The starting design is a 67-residue, three-helix minibinder modelled against an NADP-dependent 3-hydroxyisobutyrate dehydrogenase-like protein from Actinomycetes, possibly a single domain of it. All structures and binding outcomes here are computational estimates, and none has been measured.

Target sequence: MVGGDDRTYARVEPILRVLGKPTHIGANGQGLALKLAINISLAVQMLALSEGLLLADRSGVDRKLALQVMTESAIGSPMLKARAPLVLQLPDEAWFEIRLMQKDVDLALDLGRSLGVPLPSTISADEVLAVARTLGFARRDIAAFFAVLDQLTSDR

Starting design: MSEEERERLERLQELVRRLVEAVRNGDGETMLEIMEEIRRVSDYSPSEVFFIAEQVILHVVAERLAQ

Predicted starting complex, target first:
């Protein structure tokens, strides 16, 4: 179930040649497994960032300061740092839609069950993704986790 | 391939090289700026640009593991 990724790879391959001669990572199912591993990590990291940010925000800490401290700390990652600005200013066009992340999370949970690999944080992320879709965020970027949690906490 | 198409490809390749450097430096704001510029120069969708960024990150990681 990586048809979109195959088409995407073909479209972007000419510019990826600057990285050398990249091959698809792994054979057959291994490429999918690695993609899923990366994306569940991204989902959980974005959710954890959003939870921490909301906790700090509701404790009176300036949102921009809290976000900066979290992403600049040892727990930051290159992808998390790239996405942090989107948490406070959701883009009009999603870089990674919540519905598409939920699809990857569901696939990862299925794979985990078949392999006997427990994924407790991924289960939690899946629950928040489902709520996000119910709240109308399906086509919004995964950076919207903060907005989703804020909405659930606030009934303003 | 037209000269215009060749120049665009070269421009995009330059942007990918800069993205590699931003990833090496952990510079998330520059990564985002470059990803947006790739969108402006190309007809790639945001999700296609995100895929490019994933491949660059994997490349940098593979580079470090080879050392």
């Amino acid at each position: 179930m990586v048809g979109g990724d195959d088409r995407t790879y073909a479209r972007v391959e000419p510019i990826l040649r600057v990285l050398g001669k990249p091959t698809h990572i792994g054979a057959n199912g291994q490429g999918l497994a690695l993609k899923l591993a990366i994306n569940i990590s991204l989902a959980v990291q974005m959710l954890a960032l959003s939870e921490g940010l909301l906790l700090a925000d509701r404790s009176g800490v300036d949102r921009k300061l809290a976000l900066q401290v979290m992403t600049e700390s040892a727990i930051g990652s290159p992808m998390l740092k790239a996405r942090a600005p989107l948490v406070l200013q959701l883009p009009d066009e999603a870089w990674f839609e919540i519905r598409l992340m939920q699809k990857d999370v569901d696939l990862a949970l299925d794979l985990g069950r078949s392999l006997g690999v427990p994924l407790p944080s991924t289960i939690s992320a899946d629950e928040v993704l489902a709520v996000a879709r119910t709240l109308g965020f399906a086509r919004r970027d995964i950076a919207a986790f903060f907005a989703v949690l804020d909405q659930l906490t606030s009934d303003r | 391939m037209s000269e215009e198409e060749r120049e665009r490809l070269e421009r995009l390749q330059e942007l990918v090289r800069r993205l590699v450097e931003a990833v090496r430096n952990g510079d998330g704001e520059t990564m985002l700026e470059i990803m947006e510029e790739i969108r402006r120069v190309s007809d790639y969708s945001p999700s296609e640009v995100f895929f490019i960024a994933e491949q660059v990150i994997l490349h940098v990681v593979a580079e470090r593991l080879a050392q």

Binder helices 1 and 3, together with Tyr44 in a loop, cover a hydrophobic stripe formed by target Val12, Ile15, Leu16, Val18 and Leu19. At its edge, binder Asp43 and Glu48 form salt bridges with target Arg11. Binder helix 2 and the start of helix 3 gather around target Trp95. Each mutant is compared with the parent sequence, the best binder up to that point.

P46A and F50N, both in helix 3, are together computed to be favorable. Ala46 keeps the proline's packing against target Glu93 and Trp95 and adds a backbone hydrogen bond to Glu93, plausibly because alanine has the amide hydrogen that proline lacks. Asn50 gives up contact with target Phe96 but hydrogen-bonds to Arg83. Either could explain the gain, and both are carried forward.

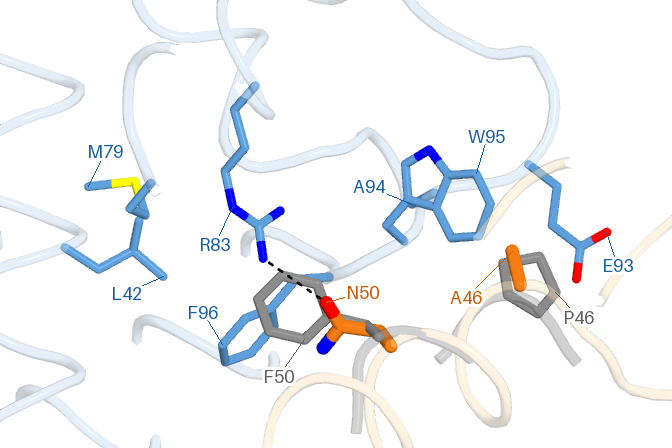
F50N and P46A near target Arg83, Glu93, Trp95 and Phe96, with old side chains in gray, new ones in orange and target residues in blue. The close-ups each come from a single predicted structure, whose polar contacts are dashed; the description keeps to bonds found in a majority of the models.

With R18E and G26D, predicted binding is unchanged. Position 18 in helix 1 makes no consistent target contact in either form. In the following loop, Gly26 only grazes target Pro78 and Lys81, whereas Asp26 rests on both and pairs with the lysine's charge. This salt bridge may be too exposed to add much, and neither mutation is kept.

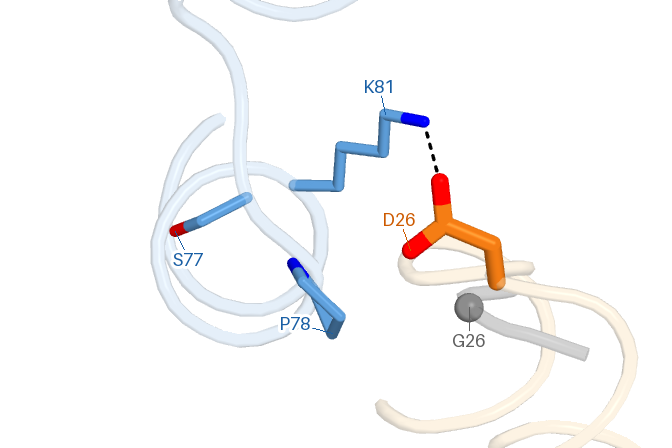
G26D beside target Ser77, Pro78 and Lys81.

Q55Y and H59F, in helix 3, leave predicted affinity about level. Tyr55 extends the glutamine's contact with target Leu16 to Leu19 and Pro22. Phe59 stays on target Leu19 but cannot make the histidine's hydrogen bond to its backbone, and binder Ile52 loses target Leu16. Gains and losses seem to cancel, and the parent sequence stays.

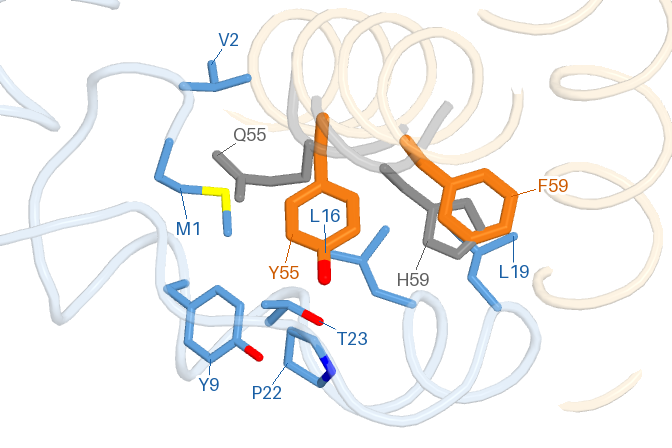
Q55Y and H59F near target Leu16, Leu19 and Pro22.

For L12F with E29K, predicted affinity falls. In the parent sequence, Leu12 of helix 1 lies against target Ile15, and Glu29 of helix 2 just reaches target Lys81. The mutant has no reliable docked structure, so crowding by the ring and repulsion between lysines are only possibilities.

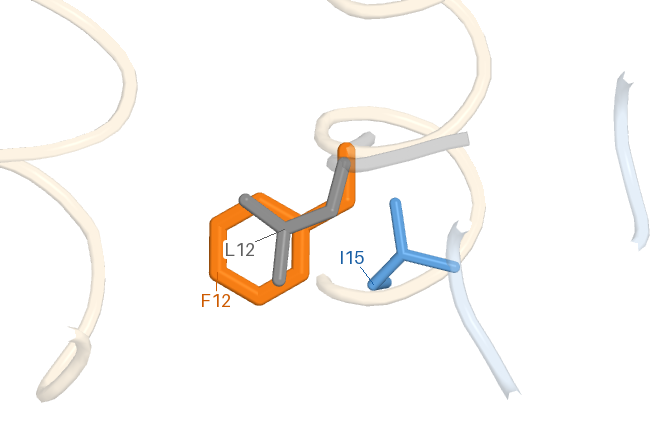
L12F next to target Ile15.

G26Y and G28W are computed to be neutral and are not retained. Both glycines, where the loop enters helix 2, lie at the fringe of target Pro78 and Lys81. Tyr26 finds no lasting partner, Trp28 meets only Pro78, and binder Leu32 slips off target Trp95. Bulk here appears to buy little useful surface.

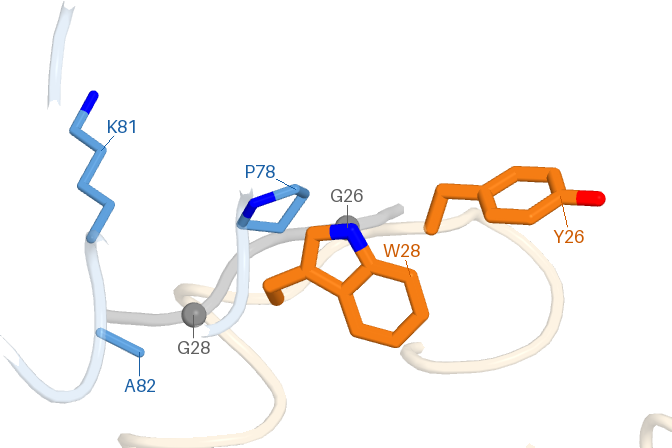
G28W and G26Y with target Pro78, Lys81 and Ala82.

The mutant L12A, A46E, E48S is predicted to destabilize the complex severely, and it cannot be placed with confidence. Judging from the parent sequence, Ala12 would shrink the contact with target Ile15, Ser48 would forfeit the salt bridge to target Arg11, and Glu46 would put an acid beside target Glu93. Their separate costs are unknown.

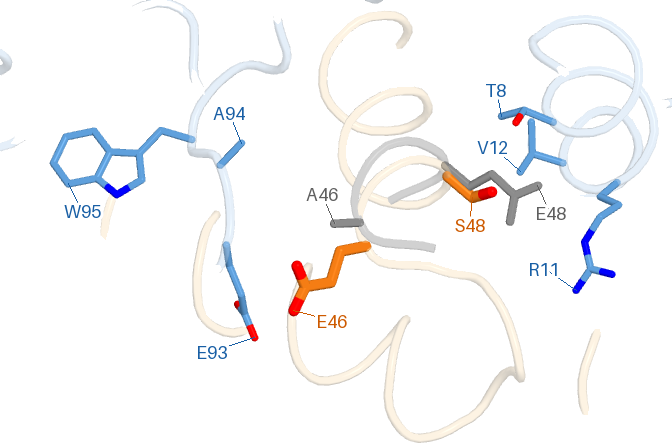
A46E and E48S among target Thr8, Arg11, Glu93 and Trp95.

With R39H and I52V, predicted affinity rises sharply. In helix 2, His39 replaces the arginine's salt bridge to target Glu93 with a hydrogen bond and remains against Trp95. In helix 3, Val52 touches target Val12, Ile15 and Leu16 just as isoleucine does, while binder Asp43 gains a backbone hydrogen bond to target Arg11. The smaller side chains may let the binder settle closer, though neither is tested alone. Both join the parent sequence.

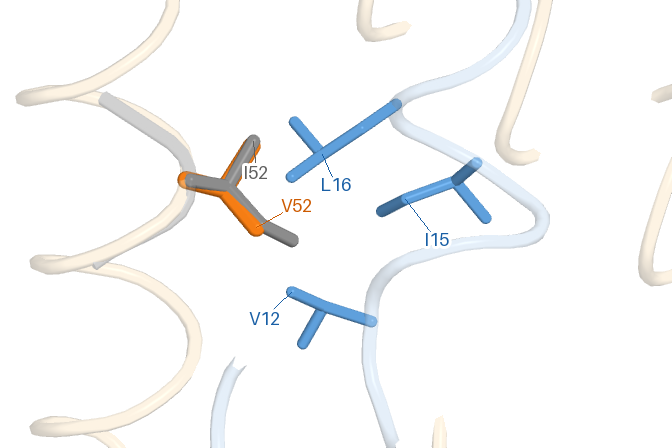
I52V against target Val12, Ile15 and Leu16.

L32M plus E48A makes no appreciable difference to predicted binding. In helix 2, Met32 trades the leucine's contacts with target Pro85 and Leu86 for Ala82 and keeps Trp95. Ala48 loses the salt bridge to target Arg11, which suggests that the bridge is dispensable or that methionine compensates. The parent sequence stands.

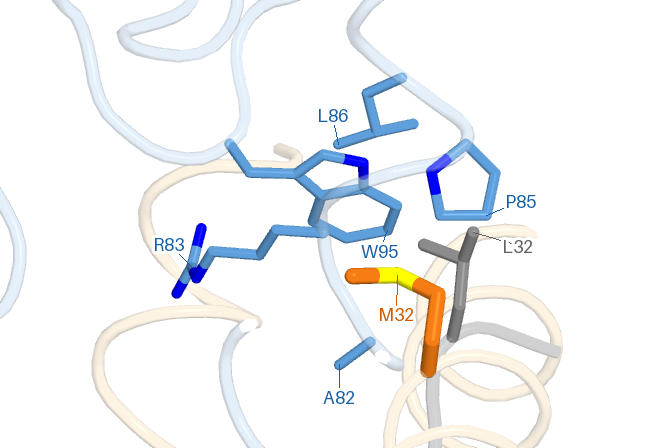
L32M near target Ala82, Pro85, Leu86 and Trp95.

R17M, A46F and N50M are together computed to be strongly unfavorable. Met17 preserves the helix 1 contact with target Val18. However, Phe46 loses the backbone hydrogen bond to target Glu93, Met50 touches target Arg83 without the asparagine's hydrogen bond, and binder His39 also loses its bond to Glu93. The hydrophobic replacements seem to dismantle the polar network around target Trp95.

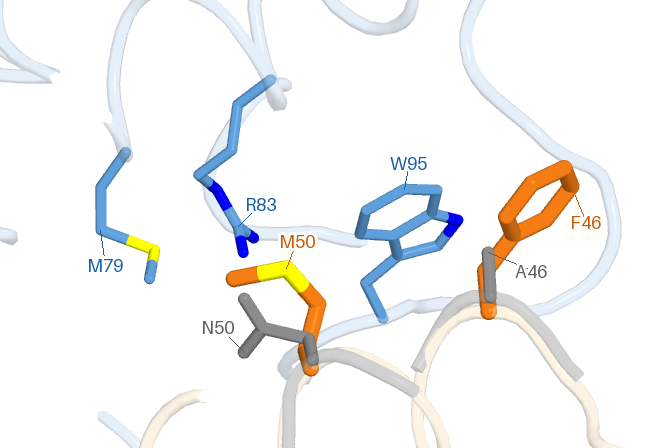
A46F and N50M near target Met79, Arg83 and Trp95, with the old binder laid onto the new pose.

For F51E with V52I, predicted affinity is much lower. Phe51 in helix 3 covers target Thr8, Tyr9 and Val12, of which Glu51 retains only Thr8. New salt bridges from binder Glu51 and Glu54 to target Lys35 do not rescue the mutant. Lost aromatic packing is a likely cause, but Ile52, despite unchanged partners, also reverses half of an earlier favorable pair.

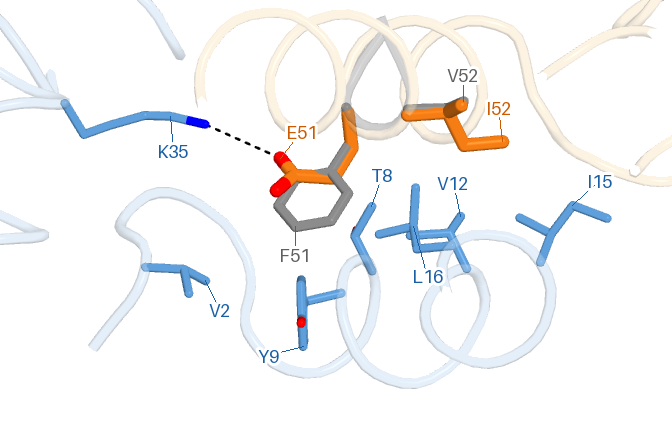
F51E and V52I with target Thr8, Tyr9, Val12, Ile15 and Lys35.

G28R with V52P greatly reduces predicted binding, and no dependable pose emerges. Proline probably distorts helix 3 just where Val52 meets the target's hydrophobic stripe. Arginine in place of Gly28 would also bring bulk and positive charge toward target Lys81.

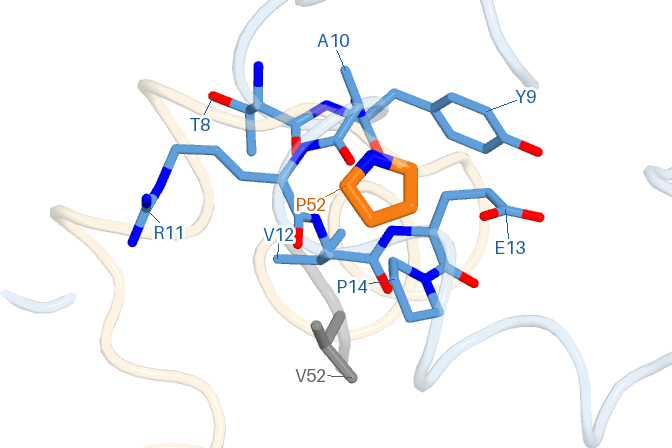
V52P near target Arg11 and Val12, with the mutant laid onto the earlier design's pose.

L32I and Y44L are predicted to destabilize the complex. Ile32 touches target Ala82 and Pro85 but no longer Leu86 or Trp95. Binder Tyr44 hydrogen-bonds to the backbone of target Arg11 and lies across Arg11, Val12 and Ile15, whereas Leu44 reaches only Val12. Thinner coverage of both patches could account for the decline.

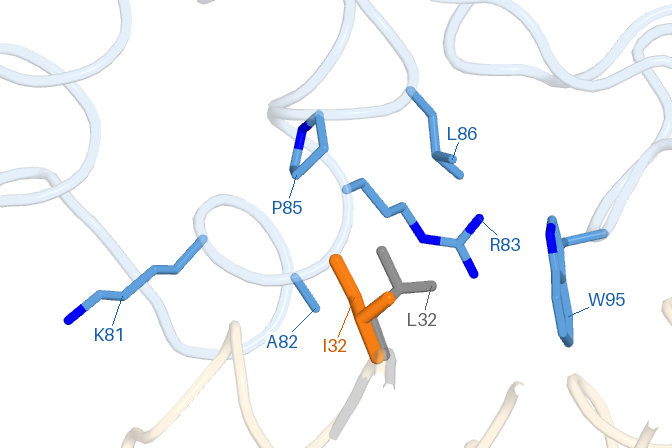
L32I beside target Ala82, Pro85, Leu86 and Trp95.

With V16N and V20A in helix 1, predicted affinity falls steeply. Asn16 exchanges the valine's packing on target Ile15 and Val18 for a hydrogen bond to the Ile15 backbone, probably a poor trade on so nonpolar a surface. Position 20 only brushes target Leu19 either way, although alanine could also loosen the binder's own core.

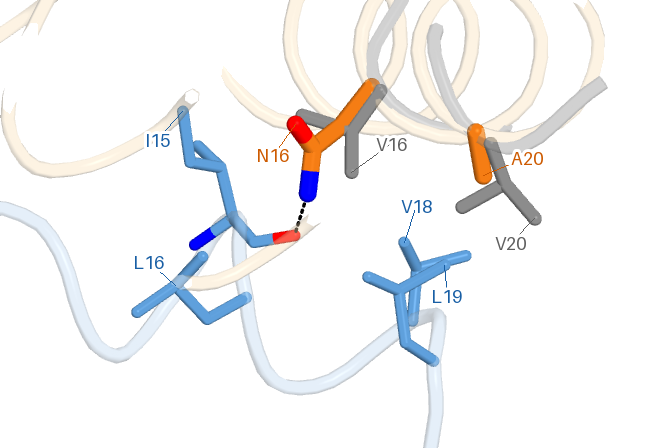
V16N and V20A along target Ile15, Leu16, Val18 and Leu19.

The pair E29Q and Y44R is computed to be unfavorable. Gln29, like the glutamate, hardly engages the target. Arg44 keeps the hydrogen bond to the backbone of target Arg11 but loses the ring's packing and sets two positive charges close together, and binder Val52 comes off target Ile15. The hydrogen bond alone seems unable to stand in for tyrosine.

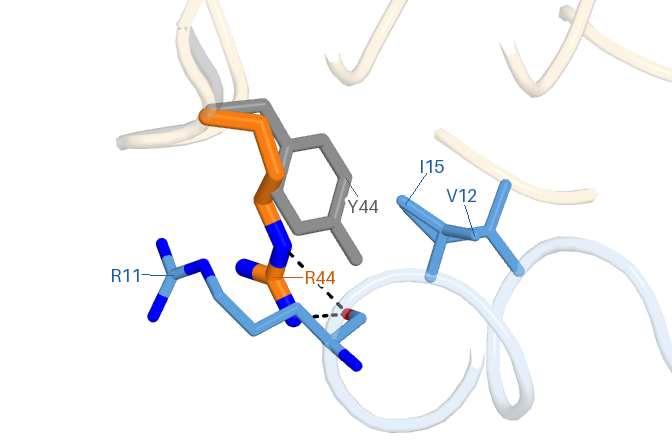
Y44R with target Arg11, Val12 and Ile15.

With L32M, I57S and A62Q, predicted binding is improved, and all three are carried forward. Late in helix 3, Ala62 scarcely reaches target Thr23, while Gln62 lies against both Thr23 and Ile25. Met32 again shifts from target Pro85 and Leu86 to Ala82, keeping Trp95, and position 57 has no regular target contact before or after. The longer reach of Gln62 is a plausible contributor, but no mutant isolates it.

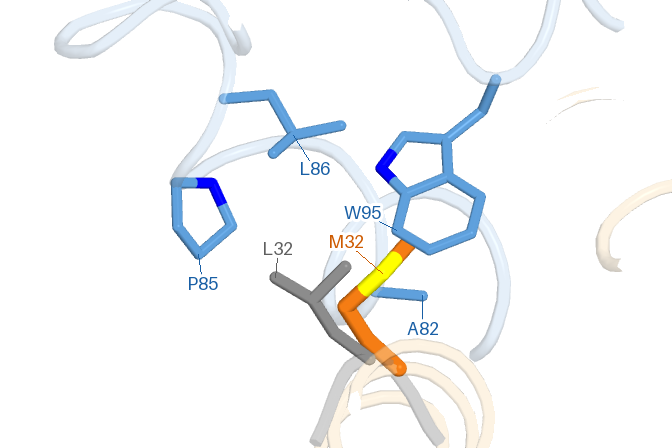
L32M among target Ala82, Pro85, Leu86 and Trp95.

M32R and Q62E leave predicted affinity essentially where it is and are not adopted. Arg32 keeps target Ala82 and swaps Trp95 for Pro85, while Glu62 keeps target Ile25 and lets go of Thr23. Both positions appear to tolerate a long, charged side chain.

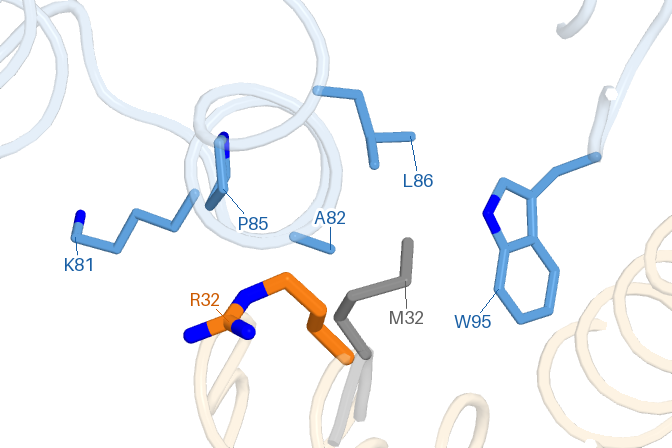
M32R near target Ala82, Pro85 and Trp95.

For E36W in helix 2 with V49T in helix 3, predicted affinity is lower. Both positions touch target Trp95 before and after, so the contacts do not explain the result. A hydroxyl in a nonpolar spot, or crowding by the new indole, might be responsible.

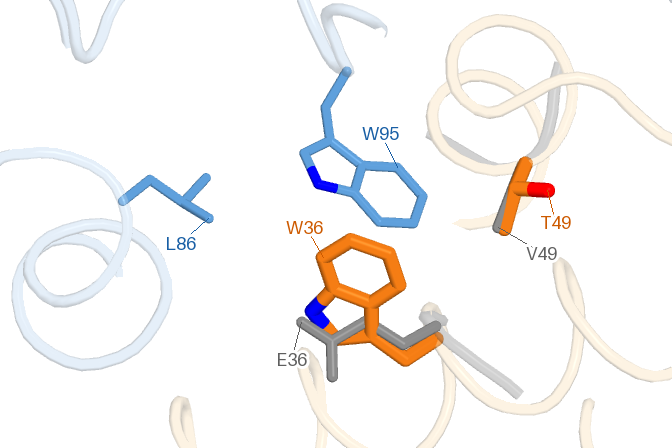
E36W and V49T beside target Leu86 and Trp95.

R17F, A46F and E48Q are predicted to destabilize the complex markedly. Phe17 still rests on target Val18, and Phe46 this time retains the backbone hydrogen bond to target Glu93 and adds contact with Ala94. Yet binder His39 loses both Glu93 and Trp95, perhaps displaced by the ring. Target Arg11 also loses its salt bridge to binder position 48 and its backbone hydrogen bond with Asp43.

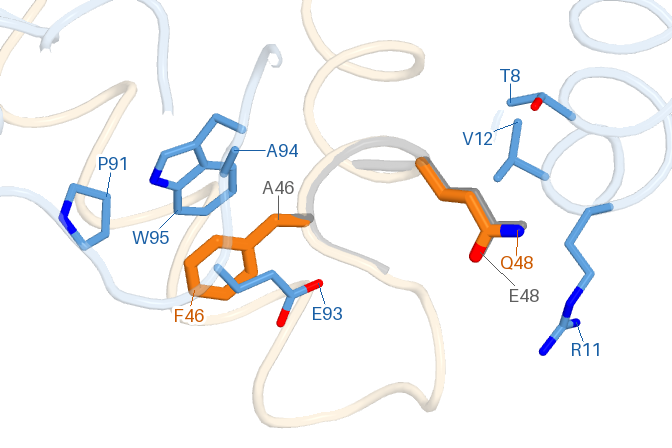
A46F and E48Q with target Arg11, Glu93, Ala94 and Trp95.

With G28E and A46Q, predicted binding is heavily reduced. The mutant yields no trustworthy pose from which to read new contacts. Glu28 adds bulk and charge where glycine skims target Pro78, Lys81 and Ala82, and Gln46 may not fit where alanine sits against target Glu93 and Trp95.

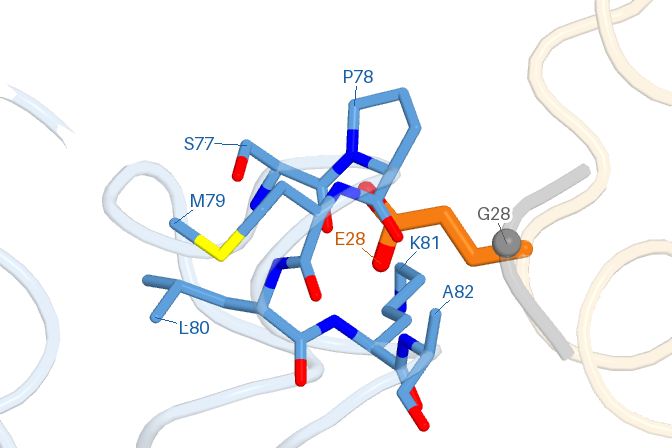
G28E near target Pro78, Lys81 and Ala82, with the mutant laid onto the earlier design's pose.

The best design overall carries L32M, R39H, P46A, F50N, I52V, I57S and A62Q. Its predicted affinity is much higher than that of the starting design, and its interface is modelled with confidence.

Final design: MSEEERERLERLQELVRRLVEAVRNGDGETMMEIMEEIHRVSDYSASEVNFVAEQVSLHVVQERLAQ

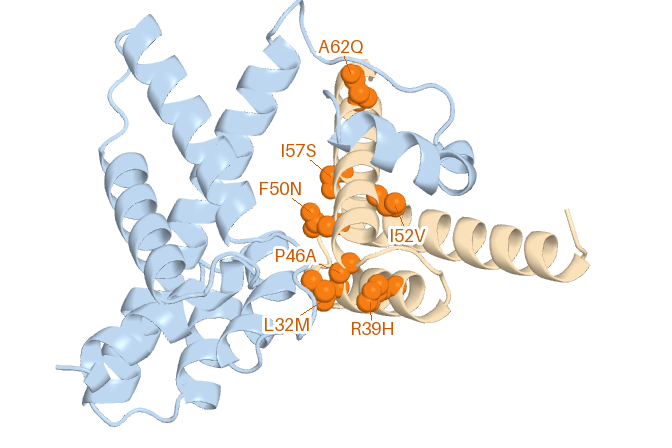
The whole final complex, with the target in pale blue, the binder in pale orange and side chains that differ from the start as orange spheres.

The predictions favor a binder that covers two patches on this target. The first, the helical face from target Thr8 to Leu19, calls for aliphatic side chains at binder positions 12, 16 and 52, with compact valine at 52, and for aromatic rings at 44 and 51. Tyrosine suits 44 because it both packs and hydrogen-bonds. At the second, target Trp95, the predictions favor nonpolar contact from binder Met35, Ala46 and Val49, bordered by hydrogen bonds from His39 and the Ala46 backbone to target Glu93 and from Asn50 to target Arg83. A side chain at binder position 62 long enough to reach target Ile25 may help, and position 32 accepts some variety.

Because the mutations come in groups, the cautions are inferences. Every mutant that replaces Ala46 with something larger has far lower predicted affinity, whatever the chemistry. The predictions also argue against polar residues at binder positions 16, 49 and 51, proline at 52, and a positive charge at 44 beside target Arg11. Extra bulk or a salt bridge around target Pro78 and Lys81 brings no computed benefit, and new charge pairs appear to be no substitute for close hydrophobic packing.